Researcher: The target is an Immunity protein 52 domain-containing protein from Archangiaceae.

Target sequence: MTTPVLVNVLKAMVLAWDPVFGVVASDELRWALRPERDPRGFAGWLTYVARARGDVPPLPPPVRAEQVEDKGSVMVLAPERLSASNPEHLALGRRVQEALDAKGLLRPVLS

Starting nanobody: QVQLQESGGGLVQAGGSLRLSCAASERTSSIYSMGWFRQAPGREREFLAQIRWSDGSTYYAESVKDRTTISRDNAKNTVYLEMNNLNADDTGIYFCAALIARRGPFYVAREYWGQGTQVTVSS

Backbone model:
Amino acid sequence: MTTPVLVNVLKAMVLAWDPVFGVVASDELRWALRPERDPRGFAGWLTYVARARGDVPPLPPPVRAEQVEDKGSVMVLAPERLSASNPEHLALGRRVQEALDAKGLLRPVLS
Amino acid sequence: QVQLQESGGGLVQAGGSLRLSCAASERTSSIYSMGWFRQAPGREREFLAQIRWSDGSTYYAESVKDRTTISRDNAKNTVYLEMNNLNADDTGIYFCAALIARRGPFYVAREYWGQGTQVTVSS
Repeated sequence: MTTPVLVNVLKAMVLAWDPVFGVVASDELRWALRPERDPRGFAGWLTYVARARGDVPPLPPPVRAEQVEDKGSVMVLAPERLSASNPEHLALGRRVQEALDAKGLLRPVLS
Repeated sequence: QVQLQESGGGLVQAGGSLRLSCAASERTSSIYSMGWFRQAPGREREFLAQIRWSDGSTYYAESVKDRTTISRDNAKNTVYLEMNNLNADDTGIYFCAALIARRGPFYVAREYWGQGTQVTVSS
């Protein structure tokens, strides 16, 4: 499944189910970016945040943000799937995660 | 669609205890966590306690942790809140909330909220 197709499927899920958060990432990436004990969310390869949580800040290249009607934003961190074995992917994920954390967008759900 | 039904509210004397329950209509293993919030008149909604469904881990607001217990009945998709040594500041509407998560090609989560149950603490 290509990246544009995955993004469109995620958008369809957002429209149908109205989630507050969504992510596409391997387990290895999740573990690398956020310790198990940390209750905050993490920035995955595809990351969705509902508008009610706040506005998405400017993000570094190559990150693209796409709106899903008035529901929220889908962030595509790179055109290729992020891998925990790629140091550049990890660095990008950490930068995006820091930017989202600074705006409270990844605060624990139900808070 | 998940529906949450709170019960156990009402009038309680100062120094007493409350025990609330909340059942989720959904019987799937989709529940990620459930928790309790409250709202006093004219105030913002306040987090009280949350329990993670997978392992039963609990998290409490610092202001109430010494007198509050959250627990669950996993088979019934029900969460409970006990709070002791009540005072007038505990008066308010108590809300149950659930985080439902779906796994698949995507991980997505959605919040559901109950209608709330009134708790009034009298002297």

Modeller: Every structure and change in binding here is predicted, not measured.

Researcher: Numbering each chain sequentially, binder A97 in CDR3 rests on target L110, L99 meets target V109 and L110, and Y112 grazes target W17. How does A97D/L99H/Y112G alter the interaction?

Modeller: The predicted interaction is diminished, and the variant has no reliable placement on the target. Polar groups probably suit the hydrophobic V109 and L110 poorly, though no single substitution can be blamed. The starting design stays the parent.

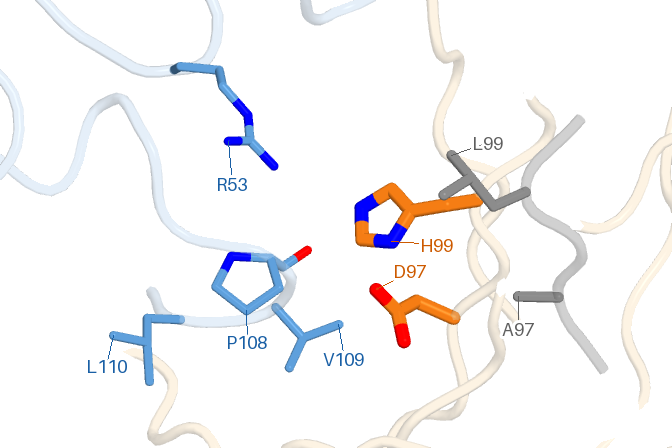
Binder L99H and A97D near target V109 and L110, with old side chains gray, new ones orange and target residues blue. Here and below, any dashes link polar atoms that lie close in one sampled model; some don't hold up in repeat predictions, and the text doesn't count them.

Researcher: Binder Q50 in CDR2 lies against target L110, and R102 in CDR3 against target W17. Would Q50F/R102W make a poorer binder?

Modeller: Yes, a poorer one is predicted, so both are dropped. Either large ring might crowd the interface, but the binding geometry is too uncertain to tell.

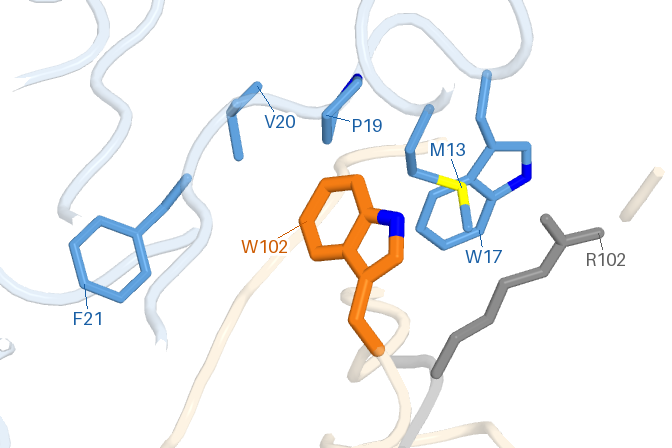
Binder R102W, laid onto the parent's pose, near target M13 and W17.

Researcher: Summarise the consequence of R102V alone, at that same contact with target W17.

Modeller: Predicted binding is about unaltered, and the parent stays. Valine still meets W17, suggesting that this contact needs no positive charge. Binder E111 loses its hydrogen bond to the target's L110 backbone at little apparent cost.

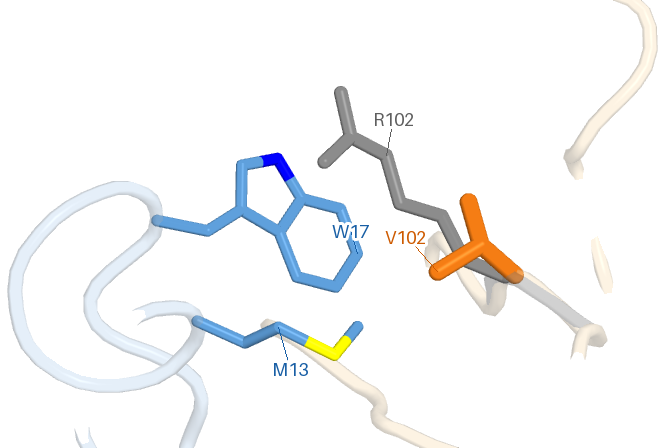
Binder R102V beside target M13 and W17.

Researcher: Binder R110 in CDR3 lies against target W17 and P19 and hydrogen-bonds to the W17 backbone. Does R110H improve binding, or is it a liability?

Modeller: It's a predicted liability, with no well-defined complex, so arginine stays. The shorter histidine probably cannot both reach that backbone and cover the neighbouring side chains.

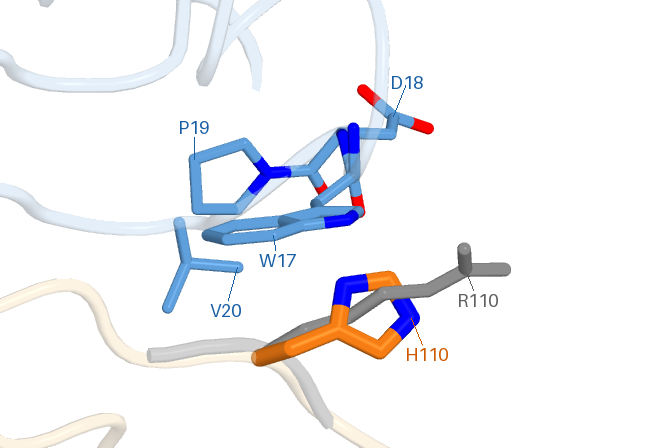
Binder R110H near target W17, D18 and P19.

Researcher: Back at binder R102, against target W17, how does R102K compare with the parent?

Modeller: It probably matches the parent in predicted binding and isn't adopted. Lysine keeps the W17 contact, plausibly through a hydrocarbon stem like arginine's.

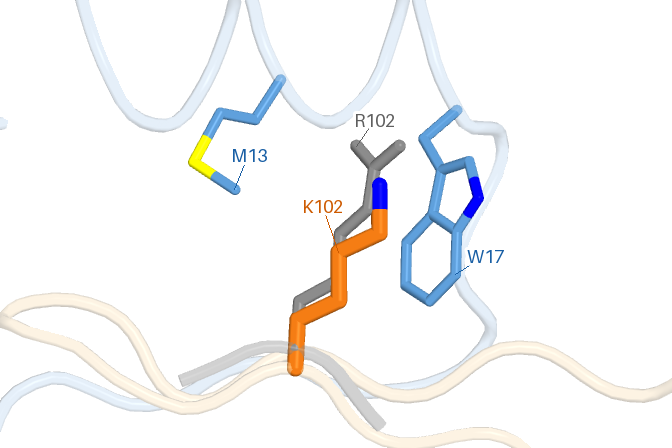
Binder R102K beside target M13 and W17.

Researcher: R102Y puts a ring beside target W17 instead. Is binding up, down or flat?

Modeller: Flat, as modelled, so arginine remains. Tyrosine touches W17, while binder I100 loses its contact there and E111 loses its hydrogen bond to target L110. An aromatic ring seems to offer no net advantage.

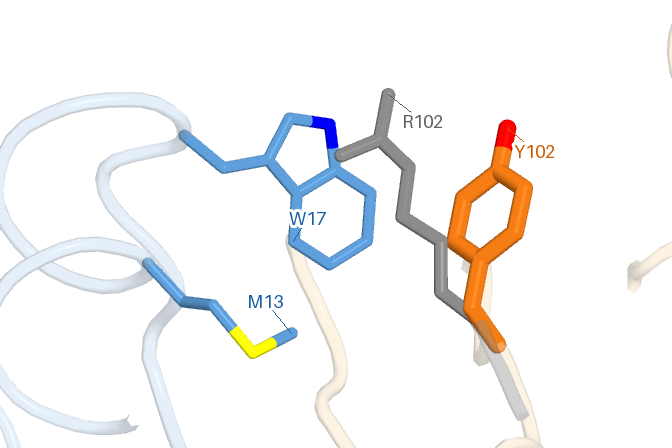
Binder R102Y beside target M13 and W17.

Researcher: Binder A109 in CDR3 forms backbone-to-backbone hydrogen bonds with target V20 and F21. What does A109L do to the interaction?

Modeller: The predicted interaction is enhanced, and this variant becomes the parent. The backbone bonds persist and binder framework residue F47 gains contact with target S111, although I100's packing against target W17 and E111's bond to target L110 are lost. Leucine may add useful hydrophobic bulk near F21, but the contacts don't establish that.

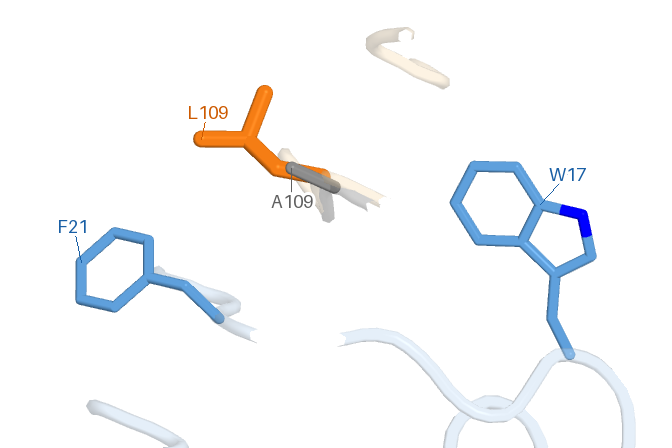
Binder A109L near target W17 and F21.

Researcher: In CDR3, F106 nestles among target L6, V9, L10 and V24. Binder Y107 touches target V23 and pairs with its backbone, while V108 meets target M13, W17, P19 and G22. Suppose F106I/Y107L/V108H were present. Would binding be poorer?

Modeller: Yes, it is expected to be poorer, with no dependable binding geometry, and the parent stands. Removing two aromatic rings and placing polar histidine on a hydrophobic surface could each hurt, but their effects aren't separated.

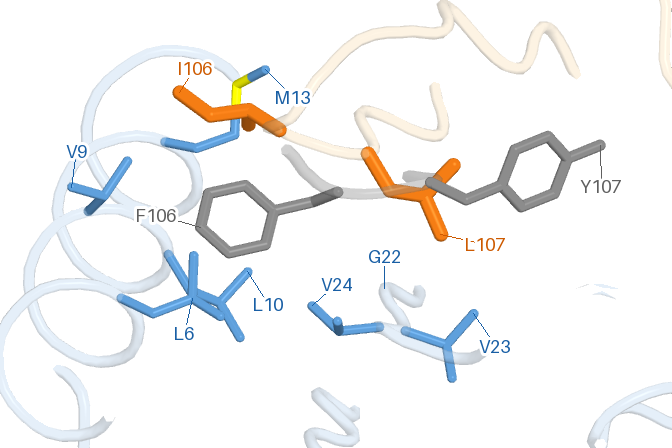
Binder Y107L and F106I, laid onto the parent's pose, near target L6, V9, L10, V23 and V24.

Researcher: Binder G35 in CDR1 only brushes target L110. What is the consequence of G35R?

Modeller: Reduced binding is predicted, and the nanobody's placement becomes uncertain. There is probably little room for a long, charged side chain beside that leucine. Glycine stays.

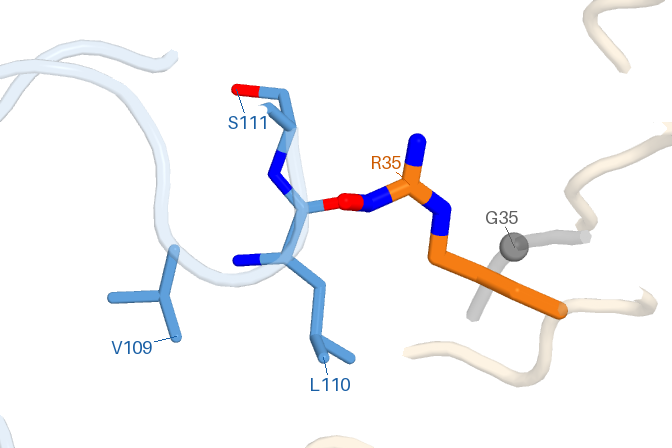
Binder G35R near target V109, L110 and S111.

Researcher: In the parent's CDR3, I100 grazes target W17, and R102 contacts target M13 and W17. Is I100A/R102S an improvement or a liability?

Modeller: A large predicted liability, with no credible bound arrangement, so it is discarded. Shortening both side chains may leave W17 uncovered. Position 102 tolerates several single substitutions, but neither of these is tested alone.

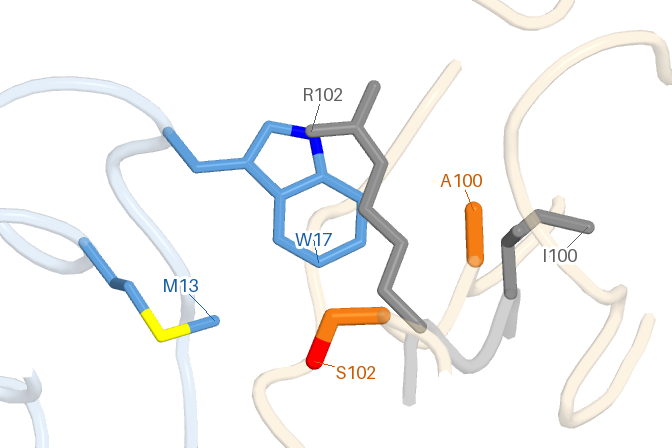
Binder R102S and I100A near target M13 and W17.

Researcher: Binder A98 in CDR3 has only a glancing contact with target L110. Evaluate A98Q against the parent.

Modeller: The prediction is a probable match, so alanine stays. Glutamine also just skims L110, suggesting that its extra length adds little to the interface. Binder V108 loses contact with target P19.

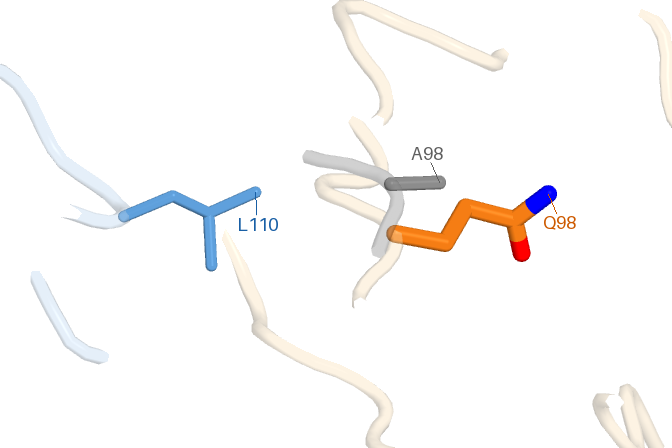
Binder A98Q near target L110.

Researcher: Binder Y32 in CDR1 has no consistent contact with the target. Up, down or flat after Y32D?

Modeller: Predicted binding is up, and Y32D joins A109L in the parent. Aspartate makes no lasting target contact either, so the contacts don't explain the gain.

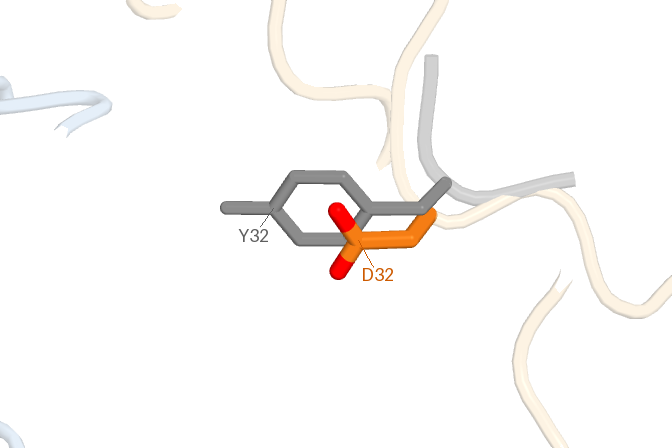
Binder Y32D, with no target residue close enough to be drawn.

Researcher: Binder V108 now meets target M13, W17 and G22, while L109 leans on target F21 besides making its backbone bonds. How does V108I/L109A alter the interaction?

Modeller: It leaves the computed interaction about the same and isn't carried forward. Isoleucine keeps valine's partners, and alanine keeps the backbone bonds but loses the packing against F21. Binder Y107 picks up target F21 and R110 picks up target P19, which may compensate for the missing leucine.

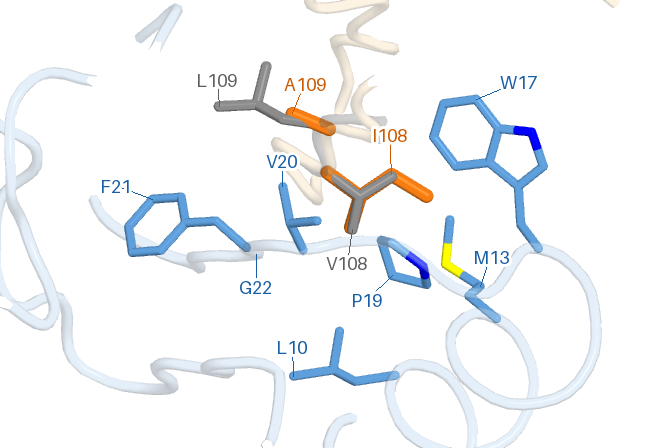
Binder V108I and L109A near target M13, W17, V20, F21 and G22.

Researcher: Further along CDR3, E111 rests against target V20, and Y112 brushes target W17. Would E111D/Y112F give a poorer binder?

Modeller: No, a better one is predicted, and it becomes the parent. Aspartate only skims target V20, V109 and L110, and phenylalanine has no persistent partner. These lighter contacts don't account for the gain, and neither substitution can take the credit yet.

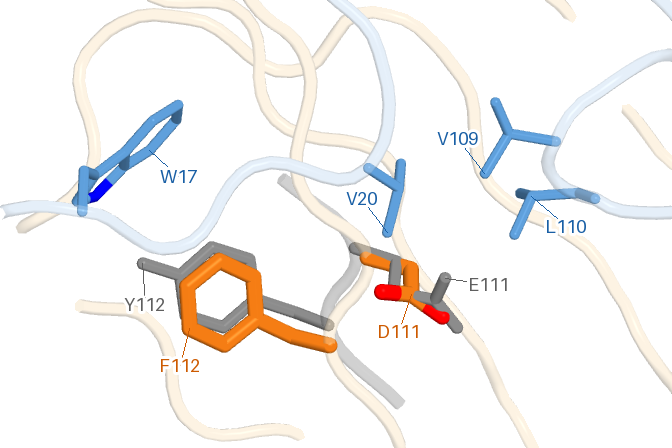
Binder E111D and Y112F near target W17, V20, V109 and L110.

Researcher: Binder R52 in CDR2 lightly touches target E36 and R37, as D111 does target V20, V109 and L110. Summarise the effect of R52S/D111F.

Modeller: Greatly reduced binding is predicted, with no trustworthy placement, so neither is kept. Phenylalanine may be too bulky at 111, or arginine may matter through attraction to target E36. The pair doesn't distinguish these explanations.

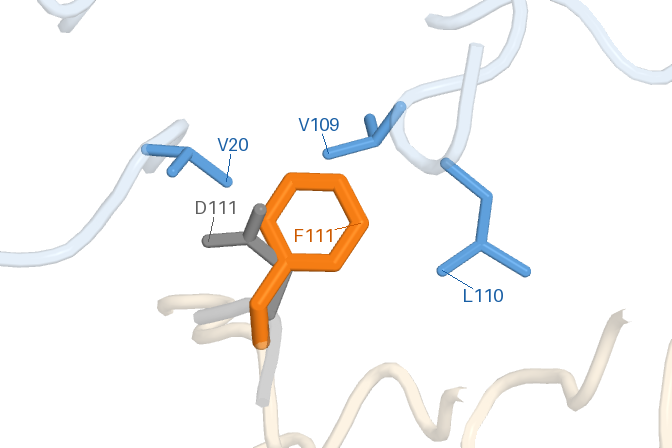
Binder D111F near target V20, V109 and L110.

Researcher: Binder S33 in CDR1 grazes target L110, Y107 pairs with and touches target V23, and V108 contacts target W17 and G22. Does S33A/Y107F/V108L help or hinder?

Modeller: It improves modelled binding, and all three enter the parent. Alanine and phenylalanine keep their predecessors' contacts. Leucine retains W17 and trades G22 for target M13 and P19. It may fill that hydrophobic patch better, although the gain belongs to the three together.

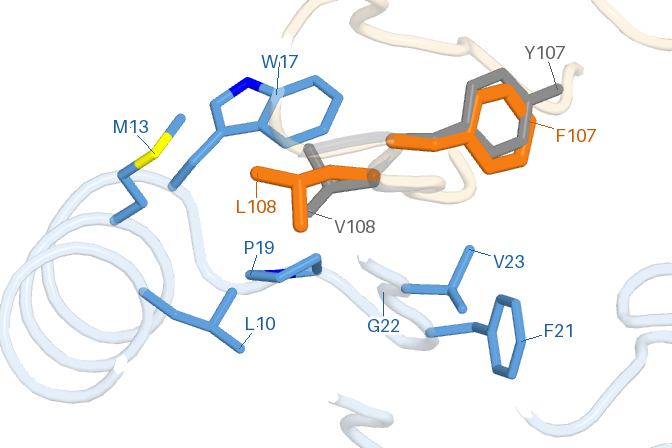
Binder V108L and Y107F near target M13, W17, P19 and V23.

Researcher: Binder L109 lies against target F21 and bonds to the backbone of target V20 and F21. How does L109H compare with the parent?

Modeller: It is predicted to underperform by a wide margin, so leucine stays. The backbone bonds survive, but the packing against F21 goes, and binder Q50 loses a hydrogen bond to the target's L110 backbone. Since alanine is tolerated here alongside V108I, histidine's polarity or shape probably matters beyond the lost packing.

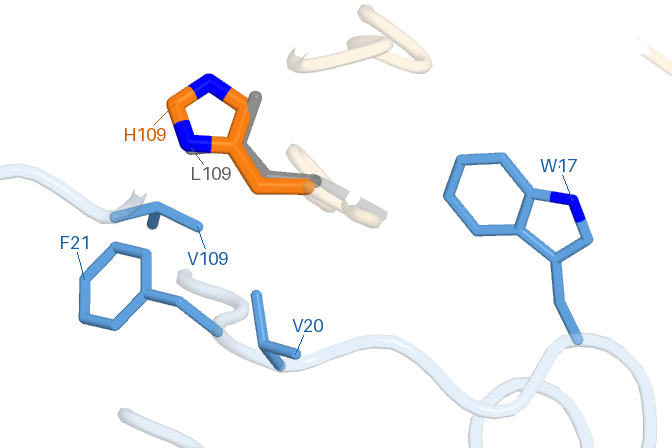
Binder L109H near target W17, V20, F21 and V109.

Researcher: Binder F112 has no regular partner on the target. Is binding up, down or flat after the reversion F112Y?

Modeller: Flat in the prediction, and phenylalanine stays. Tyrosine merely brushes target W17. The hydroxyl seems unimportant, which hints that E111D supplies the earlier paired gain, though the parent has since changed.

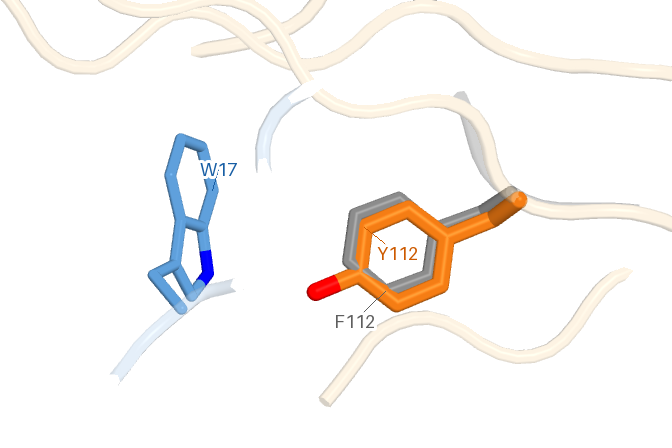
Binder F112Y near target W17.

Researcher: Binder R102 still lies against target W17. How does R102L alter the interaction?

Modeller: The predicted interaction is essentially unaltered, and the parent is retained. Leucine keeps the W17 contact, as valine, lysine and tyrosine do, so some nonpolar surface appears to be enough here.

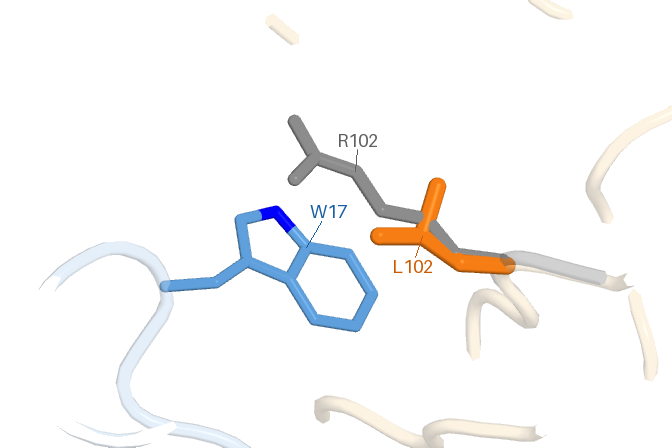
Binder R102L beside target W17.

Researcher: Which design is best overall?

Modeller: The one carrying Y32D/S33A/Y107F/V108L/A109L/E111D/Y112F. It is predicted to bind far better than the start, and its interface is modelled with confidence.

Final sequence: QVQLQESGGGLVQAGGSLRLSCAASERTSSIDAMGWFRQAPGREREFLAQIRWSDGSTYYAESVKDRTTISRDNAKNTVYLEMNNLNADDTGIYFCAALIARRGPFFLLRDFWGQGTQVTVSS

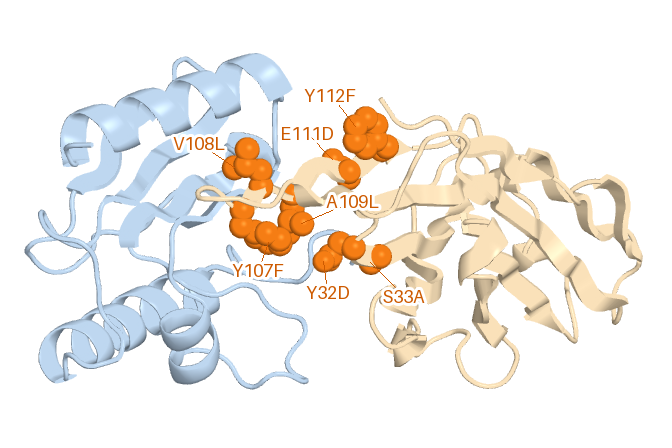
The whole final complex, with the target pale blue, the binder pale orange and side chains that differ from the start as orange spheres.

Researcher: What does this target want from a binder?

Modeller: The predictions favor a CDR3 that pairs its backbone with the target's strand and lays hydrophobic side chains around it. Binder F107 and L109 make the backbone bonds to target V20, F21 and V23, with leucine also covering F21. Binder F106 reaches target L6, V9, L10, M13 and V24, while L108 covers target M13, W17 and P19. That suggests aromatic residues at 106 and 107, and aliphatic ones at 108 and 109.

Around target W17, they favor binder R110 with its hydrogen bond to the backbone, plus nonpolar surface from I100 and position 102, which accepts varied side chains. Target L110 forms a second anchor, surrounded by the binder's hydrophobic F37, F47 and L99, with Q50 bonding to its backbone. Aspartate is favored at binder position 32 and probably at 111, for reasons the contacts don't reveal.

The predictions argue against histidine at binder positions 109 or 110, arginine at 35, and shortening 100 and 102 together. On the less certain evidence of combined substitutions, they also discourage polar residues at 97, 99 and 108, and bulky rings at 50 and 111.